# A minibinder for a Rhodococcus opacus short-chain dehydrogenase/reductase

Target sequence: MVGLVNCAGTVMNEATADIALADFTRLHAVHIHGTLVWSQALVRSLDGRPGAIVNVGSIAGQFGHPRRIAYSSAKAAVHSMTKTMAVEWAAQGARVNAVAPG

Starting binder sequence: GLPSVRMPTREEVLELLREPIEPPPPGEEPSEEQLEAAAEDVLAALRVLAAQMEAMEDAPDEVPVKVALYFQVGGKVVPQHYRRRLRRAPASSQ

Predicted complex (target, then binder):
């Protein structure tokens, strides 16, 4: 069995009107691209073995939270990605699940 | 530092996974084997979350946690949702 926990925890507090696009993009890269890249690596490495991915999300990805546009949107994306990966990879023997503090 | 987070046992997680927020439709219940595998996934995530809580000076003693599991049952993926609290061991040293 091959296991992965995607648990990026970087948070950014900035008024939406003031956030620099570069900072928004960087936070998305940490949470979204990191989750994608590591999950791809896991599933490509299975070679017939069972796999398990658990993504650490946030309730901030489900509700509006002031000053957290980059973090909240990234975590909403992680929850959505979890569902897609779960559906796509179930037949390959990979489980994909989420745990959300908050 | 702060008191360590009390980790649930595997059996406590299994008990949680038998009581989803909304029970699955008939014929869409996960098997016992699927619940056992999912319990290991949940424990792995809770260890990471506990470590994050222990690293934070101002983390609360108790954190609510939602769990979303996606089981393959009858050729489709069925979501199950759960609630749990993760809490520090009794705070006699704090």
């Amino acid at each position: 069995m091959v296991g992965l926990v995607n648990c990026a925890g970087t948070v950014m507090n900035e008024a939406t009107a003031d956030i620099a696009l570069a900072d928004f993009t960087r936070l998305h890269a940490v949470h979204i691209h990191g989750t994608l890249v590591w999950s791809q690596a896991l599933v490509r490495s299975l070679d017939g073995r069972p796999g398990a991915i658990v993504n650490v999300g946030s309730i901030a990805g489900q509700f509006g939270h002031p000053r957290r546009i980059a973090y909240s949107s990234a975590k909403a994306a992680v929850h959505s990605m979890t569902k897609t990966m779960a559906v796509e990879w179930a037949a390959q023997g990979a489980r994909v699940n989420a745990v959300a503090p908050g | 530092g702060l008191p360590s987070v009390r980790m649930p046992t595997r059996e406590e997680v299994l008990e949680l996974l038998r009581e989803p927020i909304e029970p699955p439709p008939p014929g869409e219940e996960p098997s016992e084997e699927q619940l056992e595998a999912a319990a290991e996934d949940v424990l792995a995530a809770l260890r990471v979350l506990a470590a994050q809580m222990e690293a934070m000076e101002d983390a609360p003693d108790e954190v609510p946690v939602k769990v979303a599991l996606y089981f393959q049952v009858g050729g489709k993926v069925v979501p199950q949702h759960y609630r749990r609290r993760l809490r520090r061991a009794p705070a006699s040293s704090q």

The site on this short-chain dehydrogenase/reductase (SDR) combines strands, loops and a helical face. The second helix of the 94-residue binder lies across the target's Val5, Cys7, Val54, Val99 and Pro101, a largely nonpolar patch, and reaches its Arg95 and Asn97. The binder's first strand makes backbone hydrogen bonds along the target from Asn97 to Gly102. Side chains from that strand and the next meet the target helix bearing Thr82, Lys83, Ala86, Val87 and Ala90.

All structures here are predicted, and the changes in binding are computed from them rather than measured. Each step mutates the best design so far and is compared with it.

## The second helix and the paired strand

Binder Ala44, in the second helix, only grazes target Val5. What does A44N do?

It ranks far worse. Asn44 still just brushes Val5, while binder Asp41 loses its hydrogen bond to target Asn97 and binder Val77 loses contact with target Ala86. A polar amide may be hard to accommodate beside this nonpolar patch.

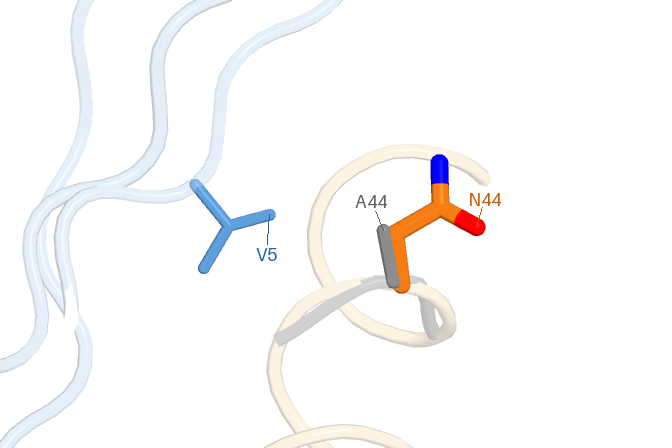
A44N beside target Val5, with the old side chain gray, the new one orange and target residues blue. In every panel, a dashed line is a polar contact in that particular model; the discussion ignores those that don't recur across predictions.

Binder Leu69, in the first strand, rests against target Asn97. How does L69V fare?

It comes out far behind in the prediction. Valine still meets Asn97, but the binder shifts, separating its Val48 from target Val5 and its Val77 from target Ala86. Although valine generally suits strands, leucine's longer reach may help seat the binder.

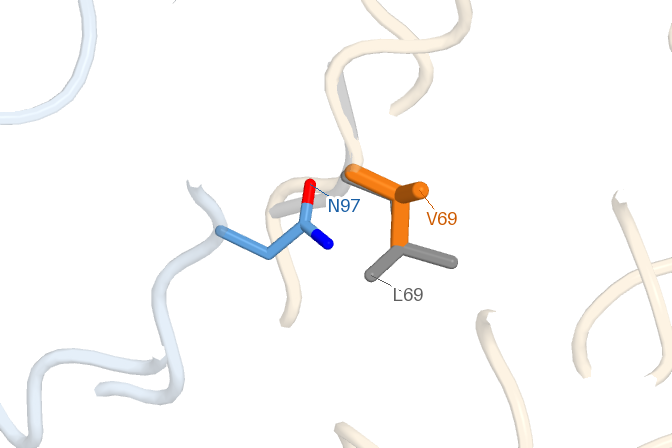
L69V with target Asn97.

Binder Pro64, earlier in that strand, lies against target Gly102 and shares a backbone hydrogen bond with it. What follows from P64F?

The variant is far inferior by the score, and the prediction cannot place it reliably on the target. Proline restricts the backbone, so its loss may loosen this end of the strand pairing.

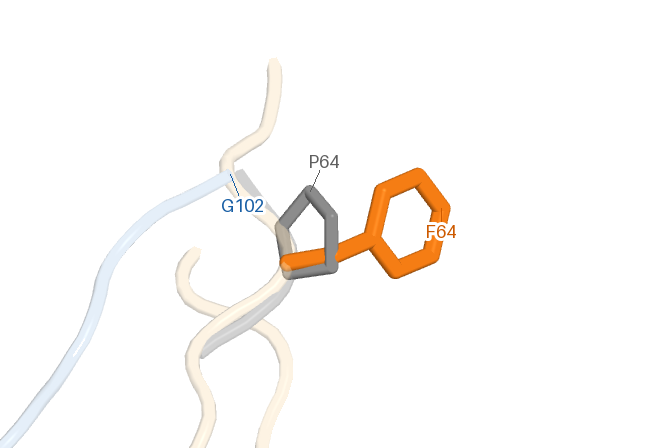
P64F near target Gly102, with the variant laid onto the earlier design's pose.

What if the same proline, with its contact and backbone bond to target Gly102, undergoes P64R?

This also ranks far worse, again without a dependable placement. Since aromatic and charged replacements fare alike, the likely cause is the loss of proline's compact, rigid ring.

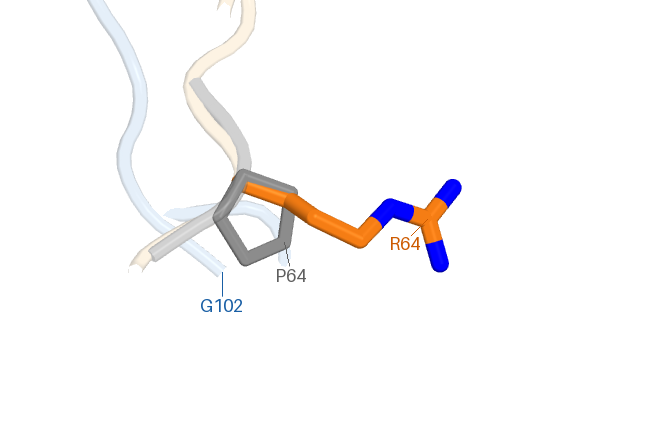
P64R near target Gly102, with the variant superimposed on the earlier design's pose.

Binder Ala37, in the second helix, sits against target Arg95. Where does A37Y rank?

It ranks far worse. The binder adopts a different pose, in which Tyr37 has no consistent contact with the target. The ring probably does not fit where the methyl group sat. The starting design remains the best so far.

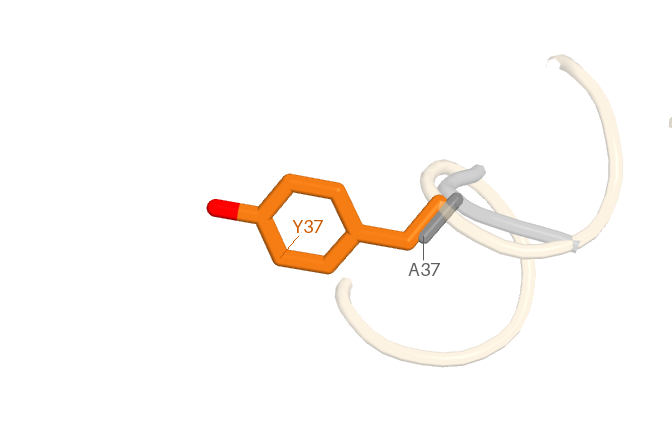
A37Y, with the old binder laid onto the new pose and no target residue close enough to draw.

## The connecting loop and its flanks

Binder Met56, in the loop between the second helix and the first strand, makes no lasting contact with the target. What is the effect of M56N?

It comes out ahead in the prediction and is carried forward. Asn56 has no regular partner on the target either, so contacts do not explain the gain. Asparagine often suits turns and may favor a useful loop shape.

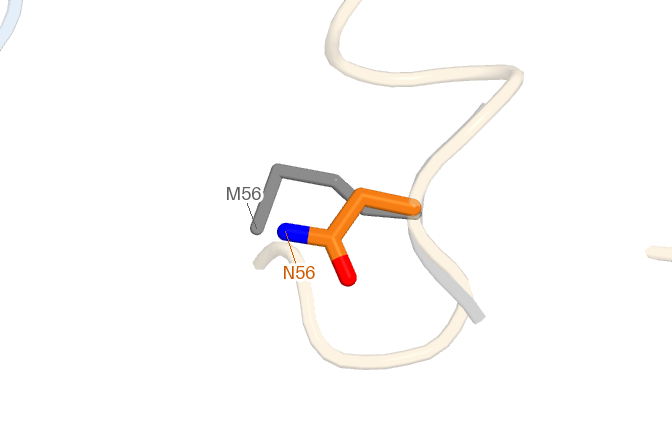
M56N, with no target residue near enough to show.

Binder Lys66, in the first strand, touches target Ile59 and pairs its backbone with target Ala100. How does K66Y compare?

It is inferior by the score. Tyr66 keeps both interactions, but binder Pro64 no longer nestles against target Gly102. Lysine's charge or flexibility may suit this spot, although no salt bridge appears.

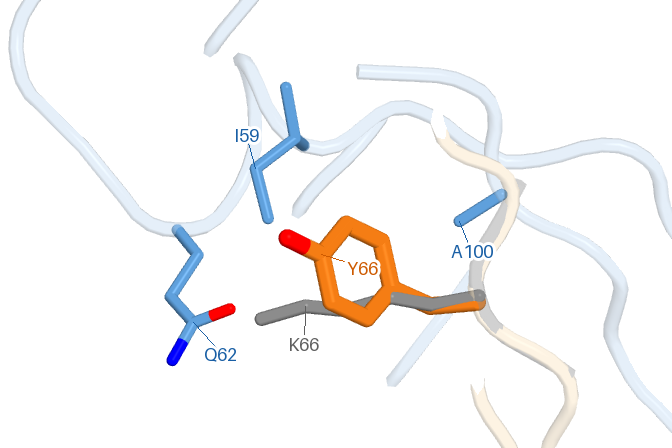
K66Y among target Ile59, Gln62 and Ala100.

Binder Ala45 faces target Val54 and Val99 from the second helix. What happens with A45F?

The design falls far behind in the prediction. Phe45 keeps those partners and adds target Val56 and Pro101, while binder Ala68 gains contact with target Ala98. However, binder Asp41 leaves target Val54, and binder Gln52 loses its hydrogen bond to the backbone of target Cys7. The ring seems to win local contacts at the expense of the helix's fit on either side.

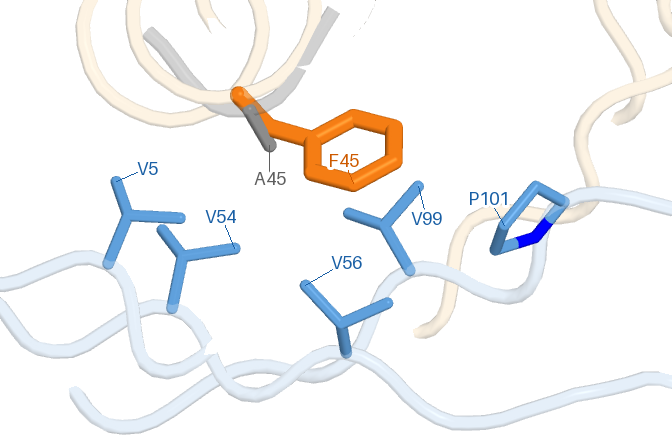
A45F with target Val5, Val54, Val56, Val99 and Pro101.

One helical turn along, binder Leu49 leans on target Pro101. How does L49F turn out?

It ranks worse. Phe49 still meets Pro101, as binder Val65 now does, and binder Pro64 trades its packing against target Gly102 for target Ile59. The bulkier ring may nudge the neighboring strand into a less favorable position.

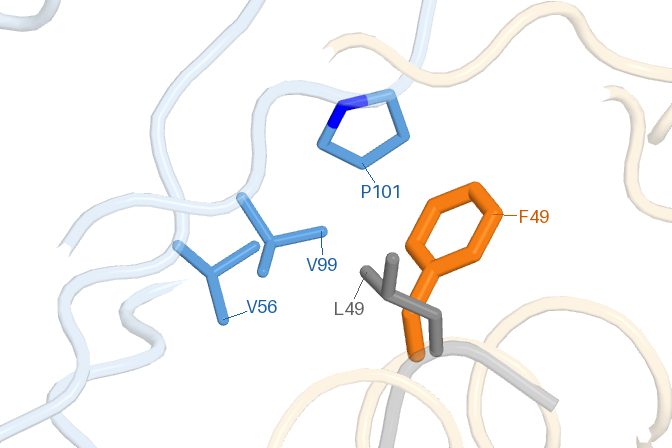
L49F beside target Val56, Val99 and Pro101.

## The target's helical face and valine patch

Binder Tyr70, in the first strand, covers target Thr82, Lys83 and Ala86, and its backbone hydrogen-bonds to target Asn97. What does Y70N bring?

It comes out behind in the prediction. Asn70 retains the Ala86 contact and the Asn97 bond, and adds a hydrogen bond to the backbone of target Val96. It gives up Thr82 and Lys83, however, and binder Val77 parts from Ala86. The new bond apparently cannot replace the ring's fit against the helix.

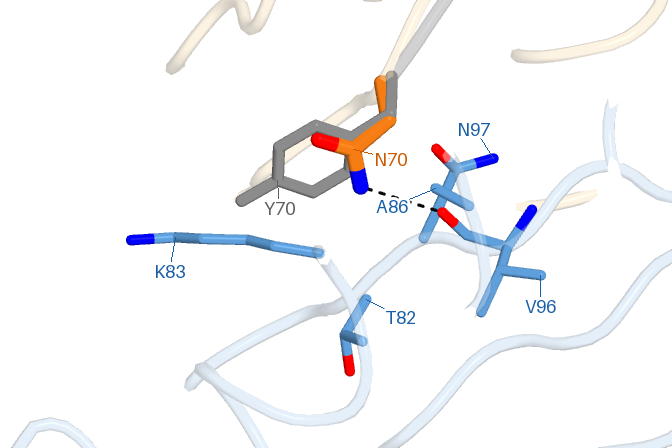
Y70N with target Thr82, Lys83, Ala86, Val96 and Asn97.

This step returns to binder Ala45, against target Val54 and Val99. What is the result of A45I?

It is far inferior by the score, and no trustworthy arrangement of the complex emerges. Together with the phenylalanine result, this suggests that the helix needs a small side chain here, even though the surface it faces is hydrophobic.

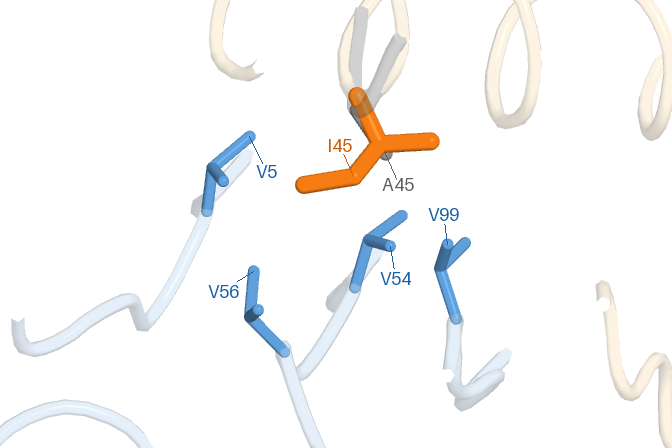
A45I with target Val5, Val54, Val56 and Val99.

Binder Tyr70 still lies on target Thr82, Lys83 and Ala86, its backbone bonded to target Asn97. How does Y70W fare?

It ranks far worse. Trp70 preserves all of these interactions and also presses against Asn97, so the contacts leave the drop unexplained. With both a smaller and a larger residue behind it, tyrosine may be a particularly close match in size and shape.

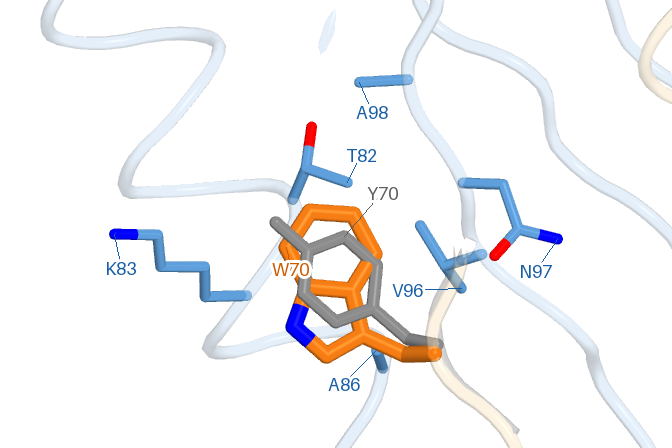
Y70W among target Thr82, Lys83, Ala86, Val96, Asn97 and Ala98.

Binder Ala68, in the first strand, shares a backbone hydrogen bond with target Ala98. What happens with A68M?

It is superior by the score and joins M56N in the best design so far. Met68 keeps the bond, and its side chain settles against target His79 and Ala98, though binder Val67 loses contact with target Val99. Flexible, nonpolar methionine probably fills space that alanine leaves empty.

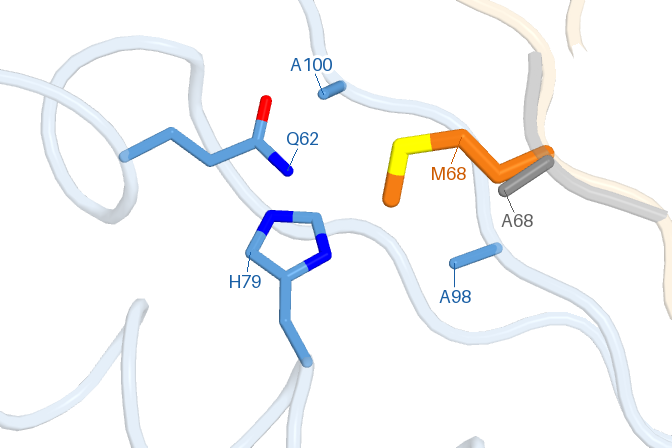
A68M with target Gln62, His79, Ala98 and Ala100.

## The binder's tail, strands and second helix

Binder Ala91, in the loop near the chain's end, has no persistent contact with the target. What does A91S do?

It ranks about the same and is not kept. Ser91 likewise finds no stable partner, so the added hydroxyl presumably matters little to the interface.

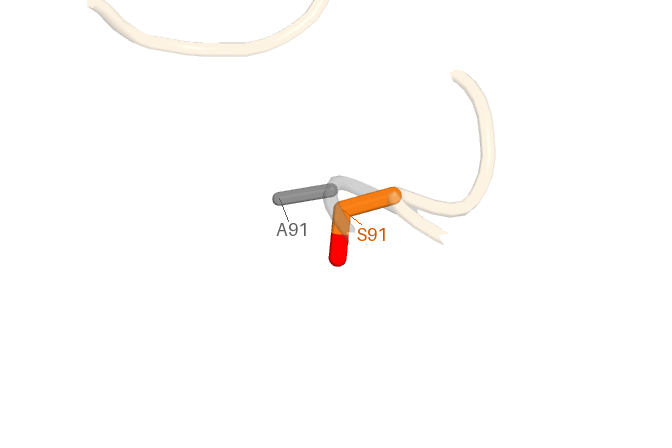
A91S in the binder, with no target residue within drawing range.

In the best design so far, binder Lys66 engages the target only through its backbone bond to Ala100. Where does K66L rank?

It ranks worse. Leu66 holds that bond and gains contact with target Ile59, while binder Val77 comes away from target Ala86. Both leucine and tyrosine touch Ile59 yet trail lysine, which suggests that a flexible, charged residue is more useful here than nonpolar packing.

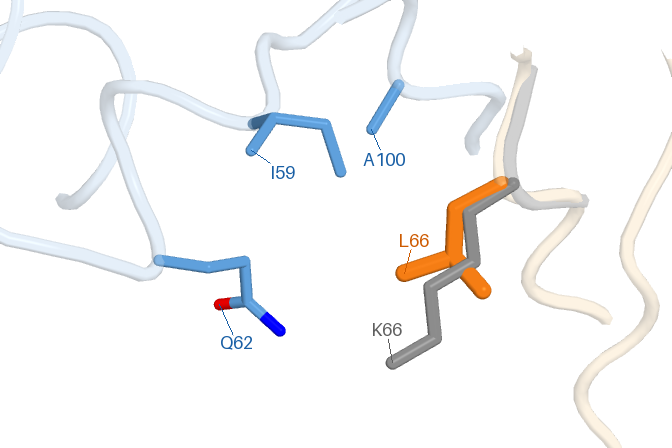
K66L beside target Ile59, Gln62 and Ala100.

Binder Val48, in the second helix, contacts target Val5 and Cys7. How does V48M compare?

It comes out roughly level, so valine stays. Met48 meets the same partners, although binder Leu49 loses a contact it now has with target Val56. Position 48 appears to accept more than one nonpolar shape.

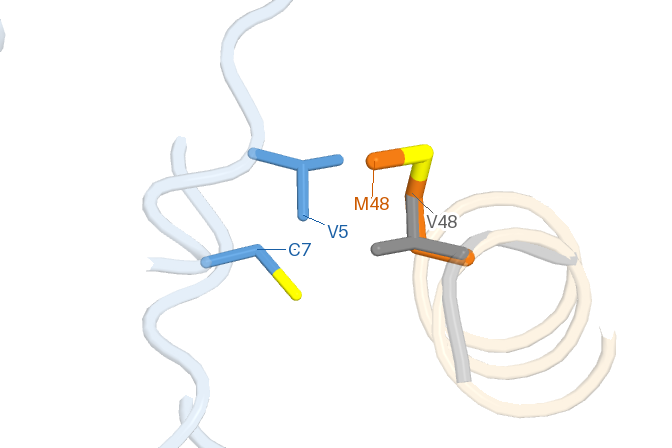
V48M with target Val5 and Cys7.

Binder Gln72, late in the first strand, rests on target Ala90. What follows from Q72N?

The ranking is essentially unchanged, and glutamine is retained. Asn72 still reaches Ala90, so the shorter amide seems to do the same job.

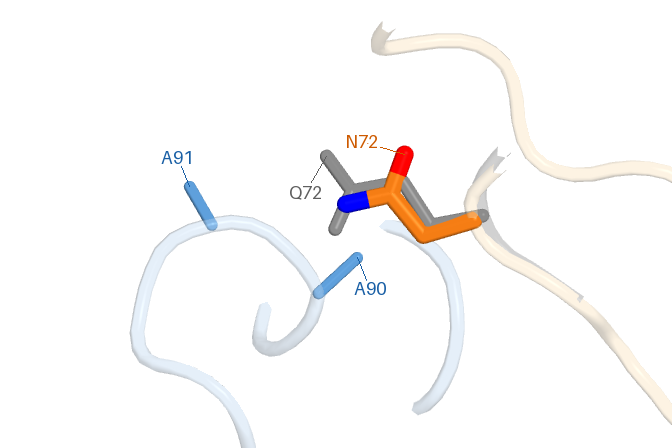
Q72N near target Ala90 and Ala91.

Binder Asp41, in the second helix, touches target Val54 and forms a salt bridge with target Arg95. What is the effect of D41G?

The variant lands far behind in the prediction. The binder sits differently, with Gly41 only skimming target Val56, Val99 and Pro101. Glycine removes the charge and the side-chain packing and tends to destabilize helices; any of these could contribute.

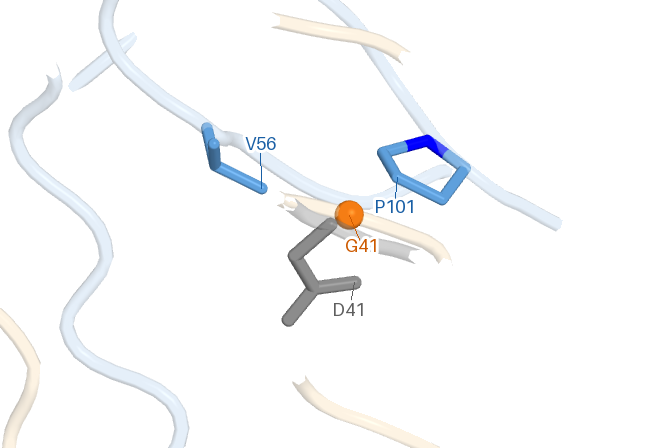
D41G near target Val56 and Pro101, with the old binder laid onto the new pose.

Binder Val77, in the second strand, lies against target Ala86 and Val87. How does V77S turn out?

It is about equal by the score and is not adopted. Ser77 keeps only a glancing contact with Val87, so this packing seems to contribute little. By inference, the loss of the Val77 contact with Ala86 in earlier steps is unlikely to explain those setbacks alone.

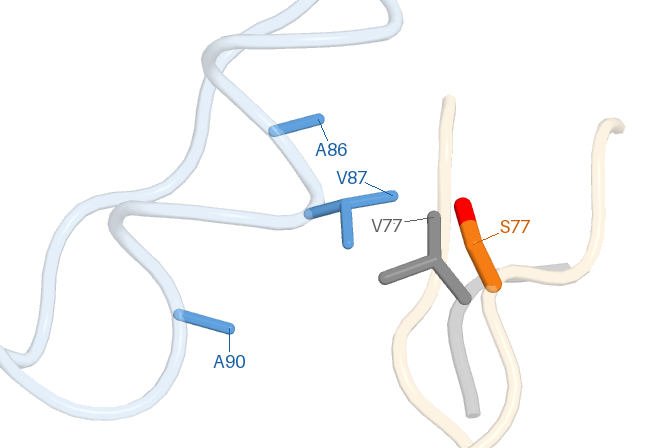
V77S with target Ala86, Val87 and Ala90.

## The whole interface

The best design overall carries the mutations M56N/A68M. It ranks better than the starting design, and its interface is predicted with confidence.

Final binder sequence: GLPSVRMPTREEVLELLREPIEPPPPGEEPSEEQLEAAAEDVLAALRVLAAQMEANEDAPDEVPVKVMLYFQVGGKVVPQHYRRRLRRAPASSQ

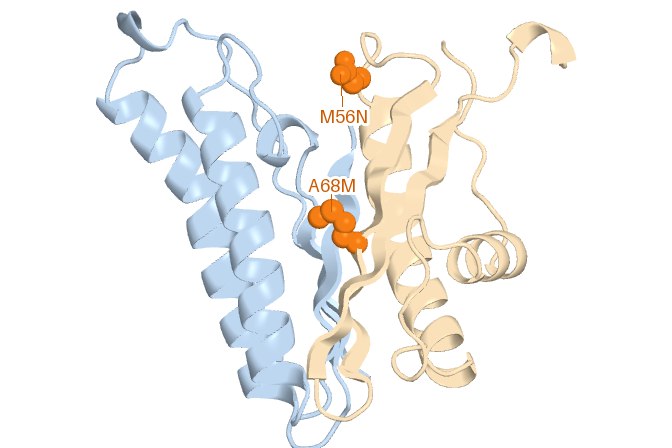
The final complex, with the target pale blue, the binder pale orange and the side chains changed by M56N/A68M as orange spheres.

The predictions favor a binder strand that pairs with the target from Asn97 to Gly102. Along it, they prefer rigid proline at 64, lysine over tyrosine or leucine at 66, and leucine over valine at 69. Position 68 benefits from a flexible nonpolar side chain reaching target His79 and Ala98, while tyrosine at 70 suits the target's helical face better than asparagine or tryptophan.

On the binder's second helix, they favor small alanines at 37, 44 and 45, an aspartate at 41 facing target Arg95, and moderately sized nonpolar residues at 48 and 49. Asparagine is preferred to methionine at loop position 56, despite lacking a regular target contact. Binder positions 72, 77 and 91 tolerate the small polar replacements tried.

The changes to avoid, by these predictions, are added bulk where the helix lies close to the target, loss of binder Pro64 or Asp41, and extra local contacts that come at the cost of the fit elsewhere.